Side-chain replacements in a minibinder against an antirestriction protein

The starting design is an 85-residue minibinder that lays its strands and loops across an acidic, tyrosine-rich surface of its target, an antirestriction protein.

Target sequence: MSYQLALEAAGCEVLDYVEYGCYQGEWLALIRKDGALGVCEGSYGSCSVCDAFEAEFGYLDDEEADYQKRLADFGEGYLPANTFEEMIAKLQKDVENYSYDDDYKSMLNTVINWQKQYGV

Starting design: MERQARRSRLSEEGLRILVDFLRSRGATGYYIIKDVIEKRPGRTVYRVIVLFEDERVERALEEAEILGIYFRPLPDPERFEDRVR

Here is the predicted structure of the unmutated complex.
Amino acid sequence: MSYQLALEAAGCEVLDYVEYGCYQGEWLALIRKDGALGVCEGSYGSCSVCDAFEAEFGYLDDEEADYQKRLADFGEGYLPANTFEEMIAKLQKDVENYSYDDDYKSMLNTVINWQKQYGV
Amino acid sequence: MERQARRSRLSEEGLRILVDFLRSRGATGYYIIKDVIEKRPGRTVYRVIVLFEDERVERALEEAEILGIYFRPLPDPERFEDRVR
């Protein structure tokens, strides 16, 4: 779990991680950091020209001296996490703007369900 | 052939590689729409839509899998007409 490992290295407890698409697409992560819940969003792919994690880590040995620091720095690039409300609003716009892509509806439903399950 | 739309996700480098590949296959007469979907220090990822009517473009996009670049077909390519004016 490449993106999950980076978020964990950046100090997040990753409560759920979901990918959408095939070979390339979007991911959502429900995280807790400093006692607060939030949602991170990113993209993934099958090669270094379409996947940011593979571009940075695909040729690094995980025994490299600063590997863990690189993971933490990478994961911090997704922070601060969105609130549930912010992520829902963003995904509602995505559903409108990209109605041809069913993934955004699925992503929106995921965050709504997380809000119901975990939100106060 | 009828107008088609295909979608992928690419970095700036990936987009350059795609354009060079299309050129190497003699593919012309296409439009590229790109929207930022992720921005990181030193790297931007785009949603890339290719609009075309040429079978040479279609074949080249299918062959782009050799490069690790995968496209999905999109319905109703006419919905992107205002993005290429």

The binder's first strand runs along target residues Gln24 to Glu26, and its second reaches target Gly42, Ser43 and Tyr78. Binder Arg7 and Arg72 form salt bridges with target Asp101, while residues near the binder's C terminus gather around target Tyr100. All structures and changes in binding described here are predictions, not measurements.

Each mutant is compared with the parent sequence, meaning the best design so far. Replacements are always in the binder.

The first mutant carries Glu38His. On the second strand, Glu38 rests against target Gly42 and Tyr78 and hydrogen-bonds to Ser43 and Tyr78. The replacement is computed to be unfavorable and is dropped. The mutant cannot be placed reliably on the target, so there are no contacts from which to infer a reason.

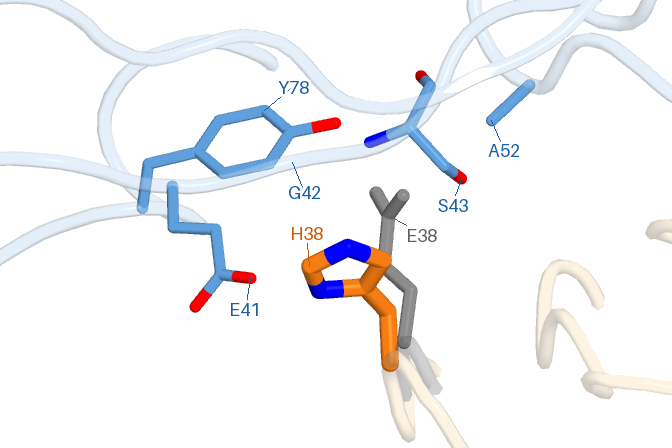
Glu38His, with the old side chain in gray, the new one in orange, and target residues including Gly42, Ser43 and Tyr78 in blue. Dashes in these pictures mark polar contacts in a single prediction; some don't hold up in repeat predictions, and the text doesn't count them.

Arg47Leu alters the third strand, where the arginine lies against target Tyr98 and Tyr104 and hydrogen-bonds to the latter. Predicted binding is essentially unchanged, and the parent sequence stays. Leucine keeps the Tyr98 contact, while binder Arg9 takes up a hydrogen bond to target Tyr104, which may offset the one lost.

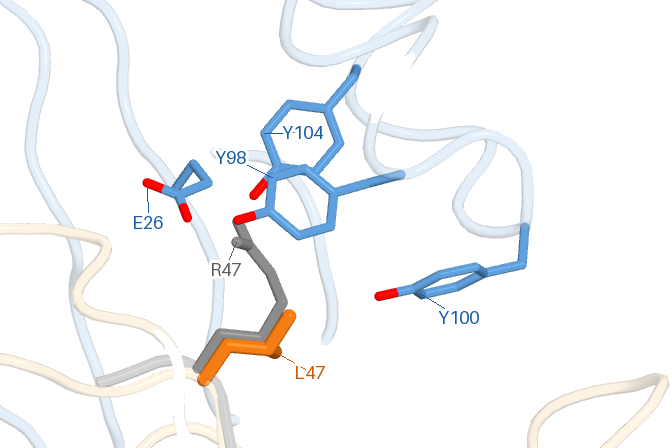
Arg47Leu with target Glu26, Tyr98, Tyr100 and Tyr104.

In the first strand, Arg9Leu replaces a residue that forms a salt bridge with target Glu26, touches Gly25 and hydrogen-bonds through its backbone to Gln24. This mutant is predicted to strengthen binding and becomes the parent sequence. Leucine retains the backbone bond and fits against Gln24 and Gly25, although the salt bridge goes, as does a bond from binder Gly68 to target Ser46. Glycine leaves the target's backbone exposed, and a nonpolar side chain probably covers that patch better than a charged one.

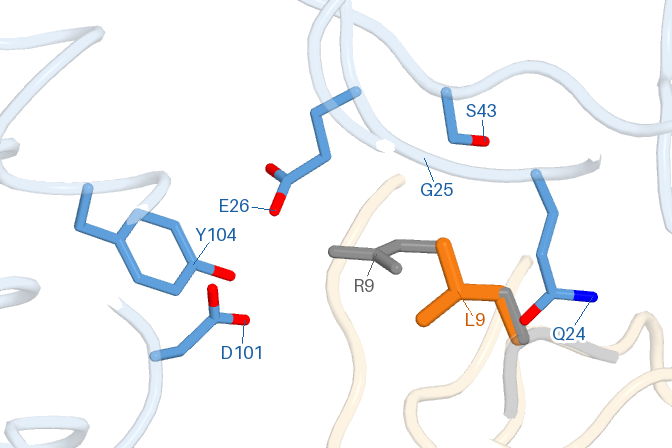
Arg9Leu with target residues including Gln24, Gly25 and Glu26.

Leu74Ile reshapes a loop residue that sits against target Tyr100. The change is predicted to stabilize the complex and is carried forward. Isoleucine touches the same tyrosine, and the bond from binder Gly68 to target Ser46 returns. Branching nearer the backbone may steady the loop, but the local contacts offer no clear explanation.

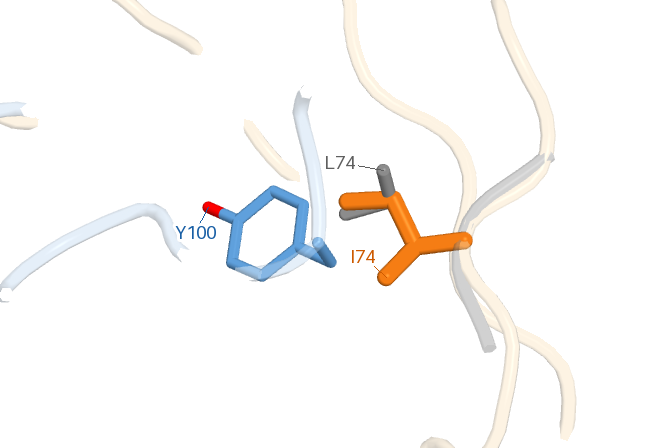
Leu74Ile beside target Tyr100.

Next comes Arg47Ile. In the current parent sequence, Arg47 contacts target Tyr98 and Tyr100, hydrogen-bonds to Tyr100 and Tyr104, and pairs with Asp101. The replacement is computed to be favorable and is kept. Isoleucine touches only Tyr98, while binder Arg7 gives up a bond to target Gln24 and engages Tyr100 and Tyr104. Since leucine is neutral here, albeit in an earlier parent sequence, the advantage may lie in isoleucine's branched beta carbon, which suits a strand.

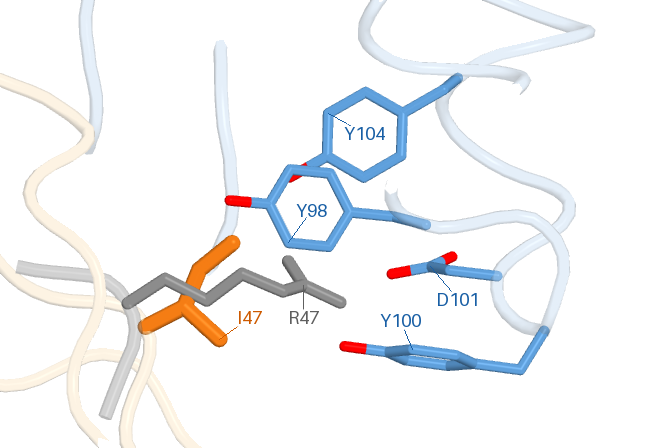
Arg47Ile with target Tyr98, Tyr100, Asp101 and Tyr104.

Asp35Asn turns a second-strand carboxylate, hydrogen-bonded to target Tyr98, into a neutral amide. It is predicted to weaken binding, so Asp35 stays. Asparagine only grazes the tyrosine, and binder Arg7 loses its bond to target Tyr104. The charged carboxylate is probably the better acceptor for a tyrosine hydroxyl.

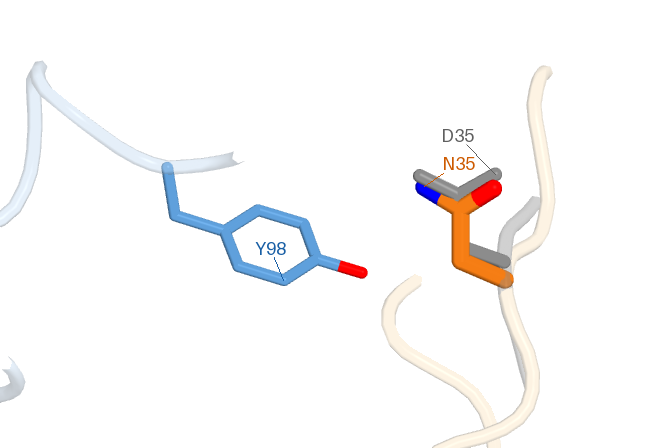
Asp35Asn beside target Tyr98.

Tyr70Arg changes a loop residue that leans on target Tyr23 and Ser46 and bonds through its backbone to Gln24. The mutant is predicted to destabilize the complex and is set aside. Arginine preserves the Tyr23 and Gln24 contacts, but neither it nor binder Gly68 holds target Ser46, and binder Ile37 leaves target Glu26. A broad, rigid ring seems to fill this site better than a flexible chain.

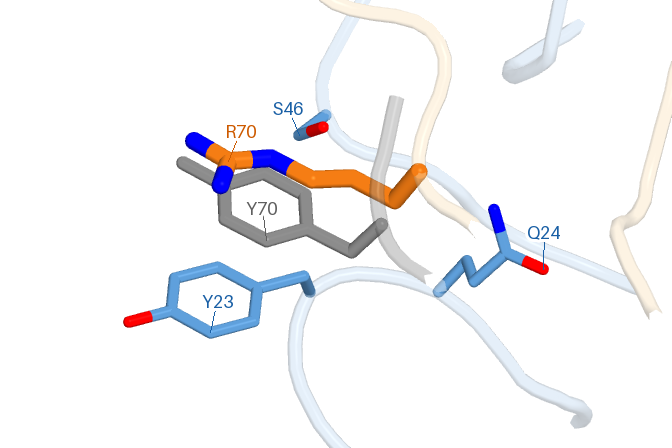
Tyr70Arg with target Tyr23, Gln24 and Ser46.

The next mutant combines Glu13Lys and Glu38Gln. Glu13, in the first helix, touches target Val49, while Glu38 meets target Gly42 and hydrogen-bonds to Ser43 and Tyr78. Together the replacements are predicted to strengthen binding, and both enter the parent sequence. Lys13 has no lasting contact with the target. Gln38 lies along target Glu41 and Gly42 and hydrogen-bonds to Glu26 and the Gly42 backbone, and binder Ile37 gains contacts with target Lys90 and Tyr98. Shedding negative charge plausibly suits this acidic target, but neither replacement can be credited alone.

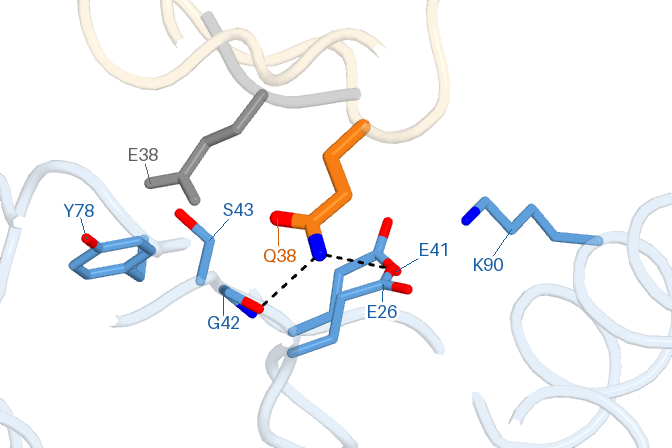
Glu38Gln with target residues including Glu26, Glu41, Gly42 and Ser43.

Leu9Ser puts a small polar side chain where leucine now covers target Gly25 and Glu26. It is computed to be strongly unfavorable and is discarded. Serine keeps only the backbone bond to target Gln24, which suggests that leucine's side-chain packing matters a great deal.

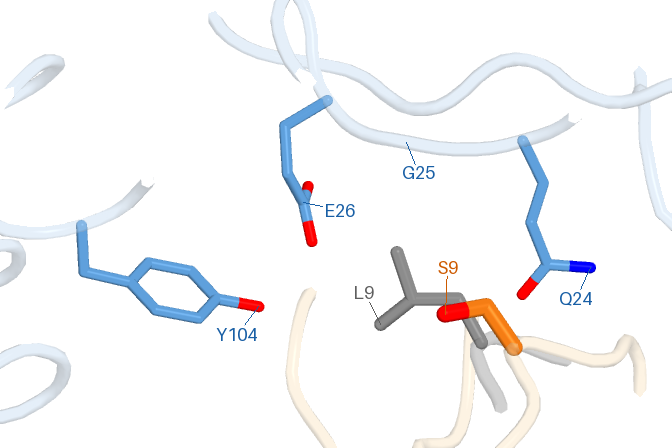
Leu9Ser with target Gln24, Gly25, Glu26 and Tyr104.

Another mutant pairs Leu9Ser with Leu67Tyr. Leu9 covers target Gly25 and Glu26, whereas Leu67, in the second helix, just brushes target Cys47 and Val49. The pair is predicted to weaken binding, and neither is kept. Serine again loses the packing, and Tyr67 scarcely reaches Cys47. The setback is milder than with Leu9Ser alone, so the tyrosine may compensate in part, though its contacts do not show how.

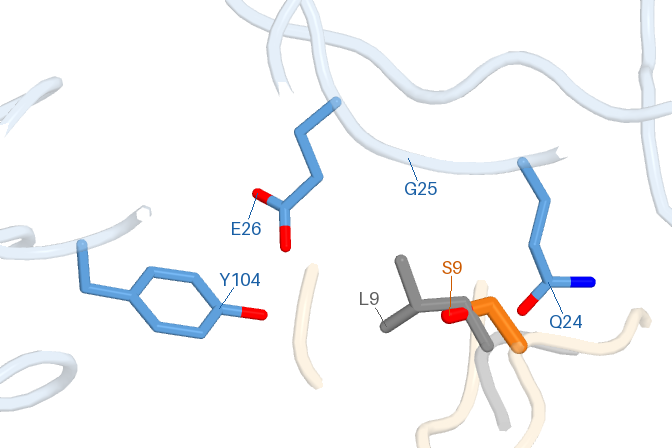
Leu9Ser in the double mutant, with target Gln24, Gly25, Glu26 and Tyr104.

Gly14Phe and Arg43Gln also come together. Gly14, in the first helix, has only a glancing contact with target Val49. Arg43, in a loop, lies against target Phe74 and Tyr78 and hydrogen-bonds to the Phe74 backbone. This combination is predicted to destabilize the complex, leaving the parent sequence as it is. Phe14 settles on target Val49 and Cys50, but Gln43 only skims Ala52, and binder Ile17 and Arg40 lose contacts. The losses appear to outweigh the new packing, and either replacement could be responsible.

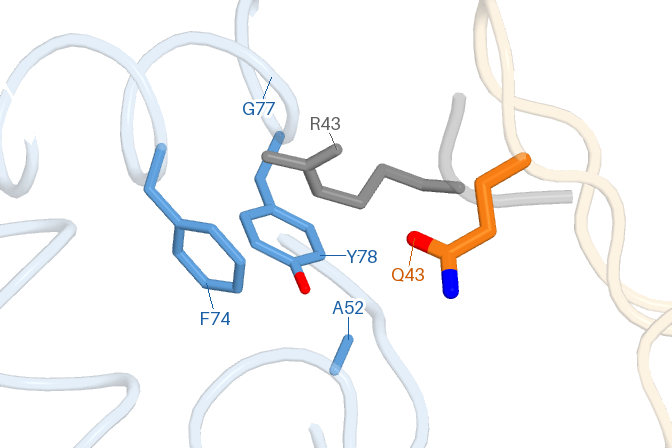
Arg43Gln with target Ala52, Phe74, Gly77 and Tyr78.

Arg43Phe, made alone, substitutes an aromatic ring for the arginine that meets target Phe74 and Tyr78. The result is computed to be unfavorable, and Arg43 remains. Phenylalanine sits on a different patch, formed by target Cys50, Asp51, Ala52 and Ala55. The original site probably suits arginine because it can both lie along aromatic rings and donate a hydrogen bond.

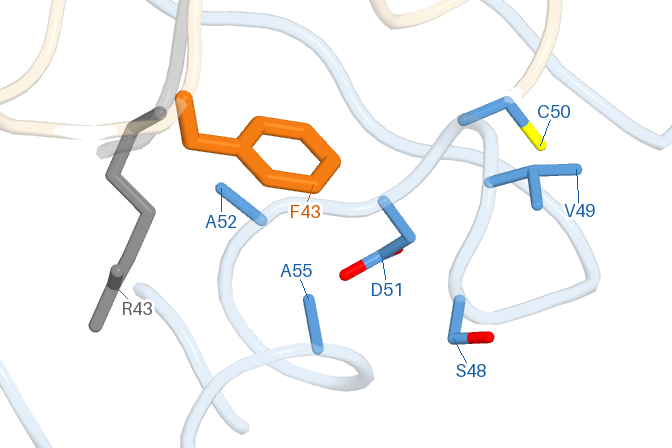
Arg43Phe, with the old binder laid onto the new pose, near target Cys50, Asp51, Ala52 and Ala55.

Leu9Glu places an acid where leucine rests on target Gly25 and Glu26. It is predicted to weaken binding greatly and is not retained. As with serine, only the backbone bond to target Gln24 survives at this position. Repulsion from target Glu26 may add to the cost of the lost packing.

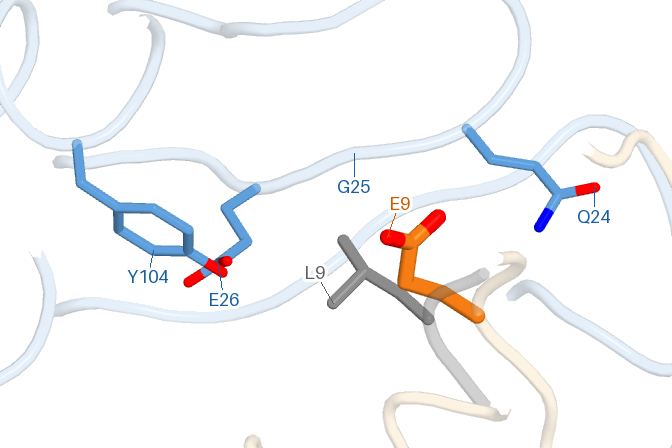
Leu9Glu with target Gln24, Gly25, Glu26 and Tyr104.

Ile47Thr exchanges the side chain against target Tyr98 for a smaller one bearing a hydroxyl. The exchange is predicted to destabilize the complex, so isoleucine stays. Threonine still touches Tyr98, but binder Asp35 loses its hydrogen bond to that tyrosine. Threonine is also beta-branched, so the position seems to favor branching and nonpolar bulk together.

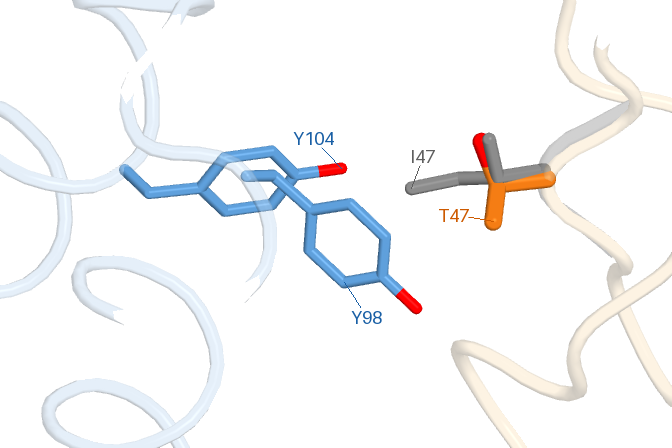
Ile47Thr with target Tyr98 and Tyr104.

Ile17Val shortens a first-helix side chain that touches target Val49. The effect is computed to be roughly neutral, and the parent sequence keeps Ile17. Valine still reaches Val49, suggesting that the extra carbon matters little. Binder Tyr70 loses its backbone bond to target Gln24 without an evident net cost.

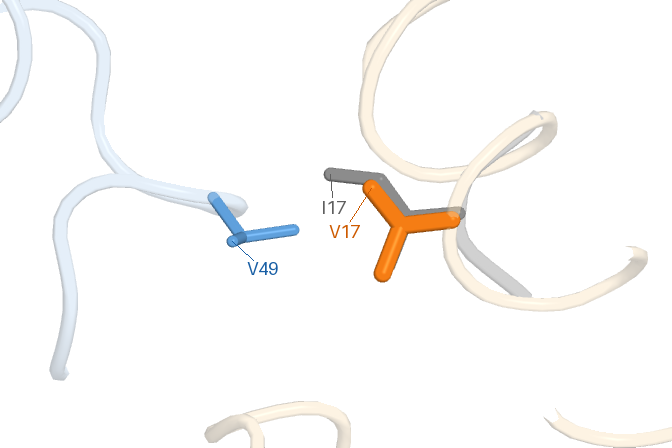
Ile17Val beside target Val49.

Leu9Arg restores the starting residue in place of the leucine over target Gly25 and Glu26. This is predicted to destabilize the complex severely, and Leu9 is retained. Arginine spreads over target Gln24 to Glu26, forms salt bridges with Glu26 and Asp101, and hydrogen-bonds to Tyr104. Meanwhile, binder Ile17 and Ile69 come away from target Val49. The polar contacts may not repay that loss and the cost of stripping water from a charged group, a reminder that a well-connected side chain need not be a favorable one.

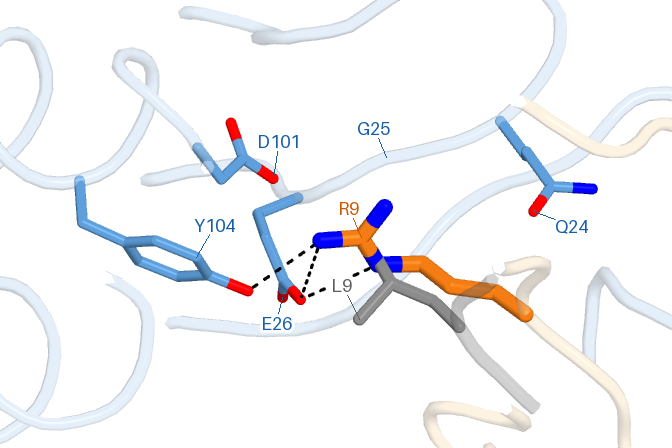
Leu9Arg with target Gln24, Gly25, Glu26, Asp101 and Tyr104.

Arg40Asp reverses the charge of a loop residue that lies on target Tyr78 and hydrogen-bonds to the backbone of Leu79 and Pro80. The reversal is computed to be highly unfavorable and is rejected. Aspartate bonds to target Ser43 instead and touches Ala52 and Tyr78, while binder Gln38 loses its hold on target Glu26 and Glu41. A short carboxylate cannot donate hydrogen bonds to backbone carbonyls, and it is probably repelled by the acidic surface.

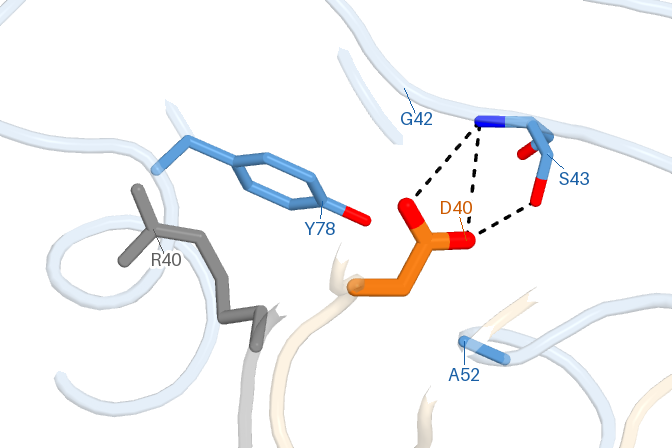
Arg40Asp, with the old binder laid onto the new pose, near target Gly42, Ser43, Ala52 and Tyr78.

The best design of the series carries Arg9Leu, Glu13Lys, Glu38Gln, Arg47Ile and Leu74Ile. It is predicted to bind far better than the starting design, and its interface is modelled with confidence.

Final design: MERQARRSLLSEKGLRILVDFLRSRGATGYYIIKDVIQKRPGRTVYIVIVLFEDERVERALEEAEILGIYFRPIPDPERFEDRVR

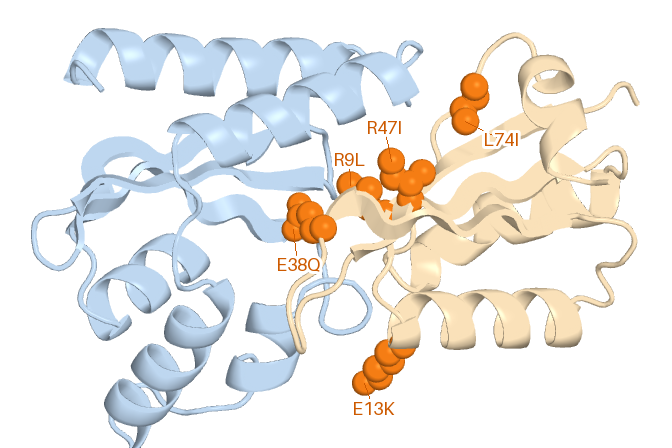
The final complex, with the target in pale blue, the binder in pale orange and the side chains that differ from the start as orange spheres.

Against this target, the predictions favor nonpolar side chains of particular shapes: leucine at binder position 9 over target Gly25 and Glu26, isoleucine at 47 against target Tyr98, and isoleucine at 74 against target Tyr100. Tyrosine is preferred to arginine at binder position 70, beside target Tyr23, while position 17 accepts either isoleucine or valine against target Val49.

Among polar residues, they favor arginines at binder positions 40 and 43, which lie on target Tyr78 and bond to nearby backbone, and aspartate at 35 as a partner for target Tyr98. Binder Lys13 and Gln38 are favored as a pair over glutamates. The salt bridges from binder Arg7 and Arg72 to target Asp101 persist, although no mutant tests them.

The predictions argue against a charged or small polar side chain at binder position 9 and aspartate at 40 above all, and also against asparagine at 35, histidine at 38, phenylalanine at 43 and threonine at 47. Although the target is acidic, positive charge is favored only in certain places, and at binder positions 9 and 47 a well-fitting hydrocarbon is predicted to do better than a salt-bridging arginine.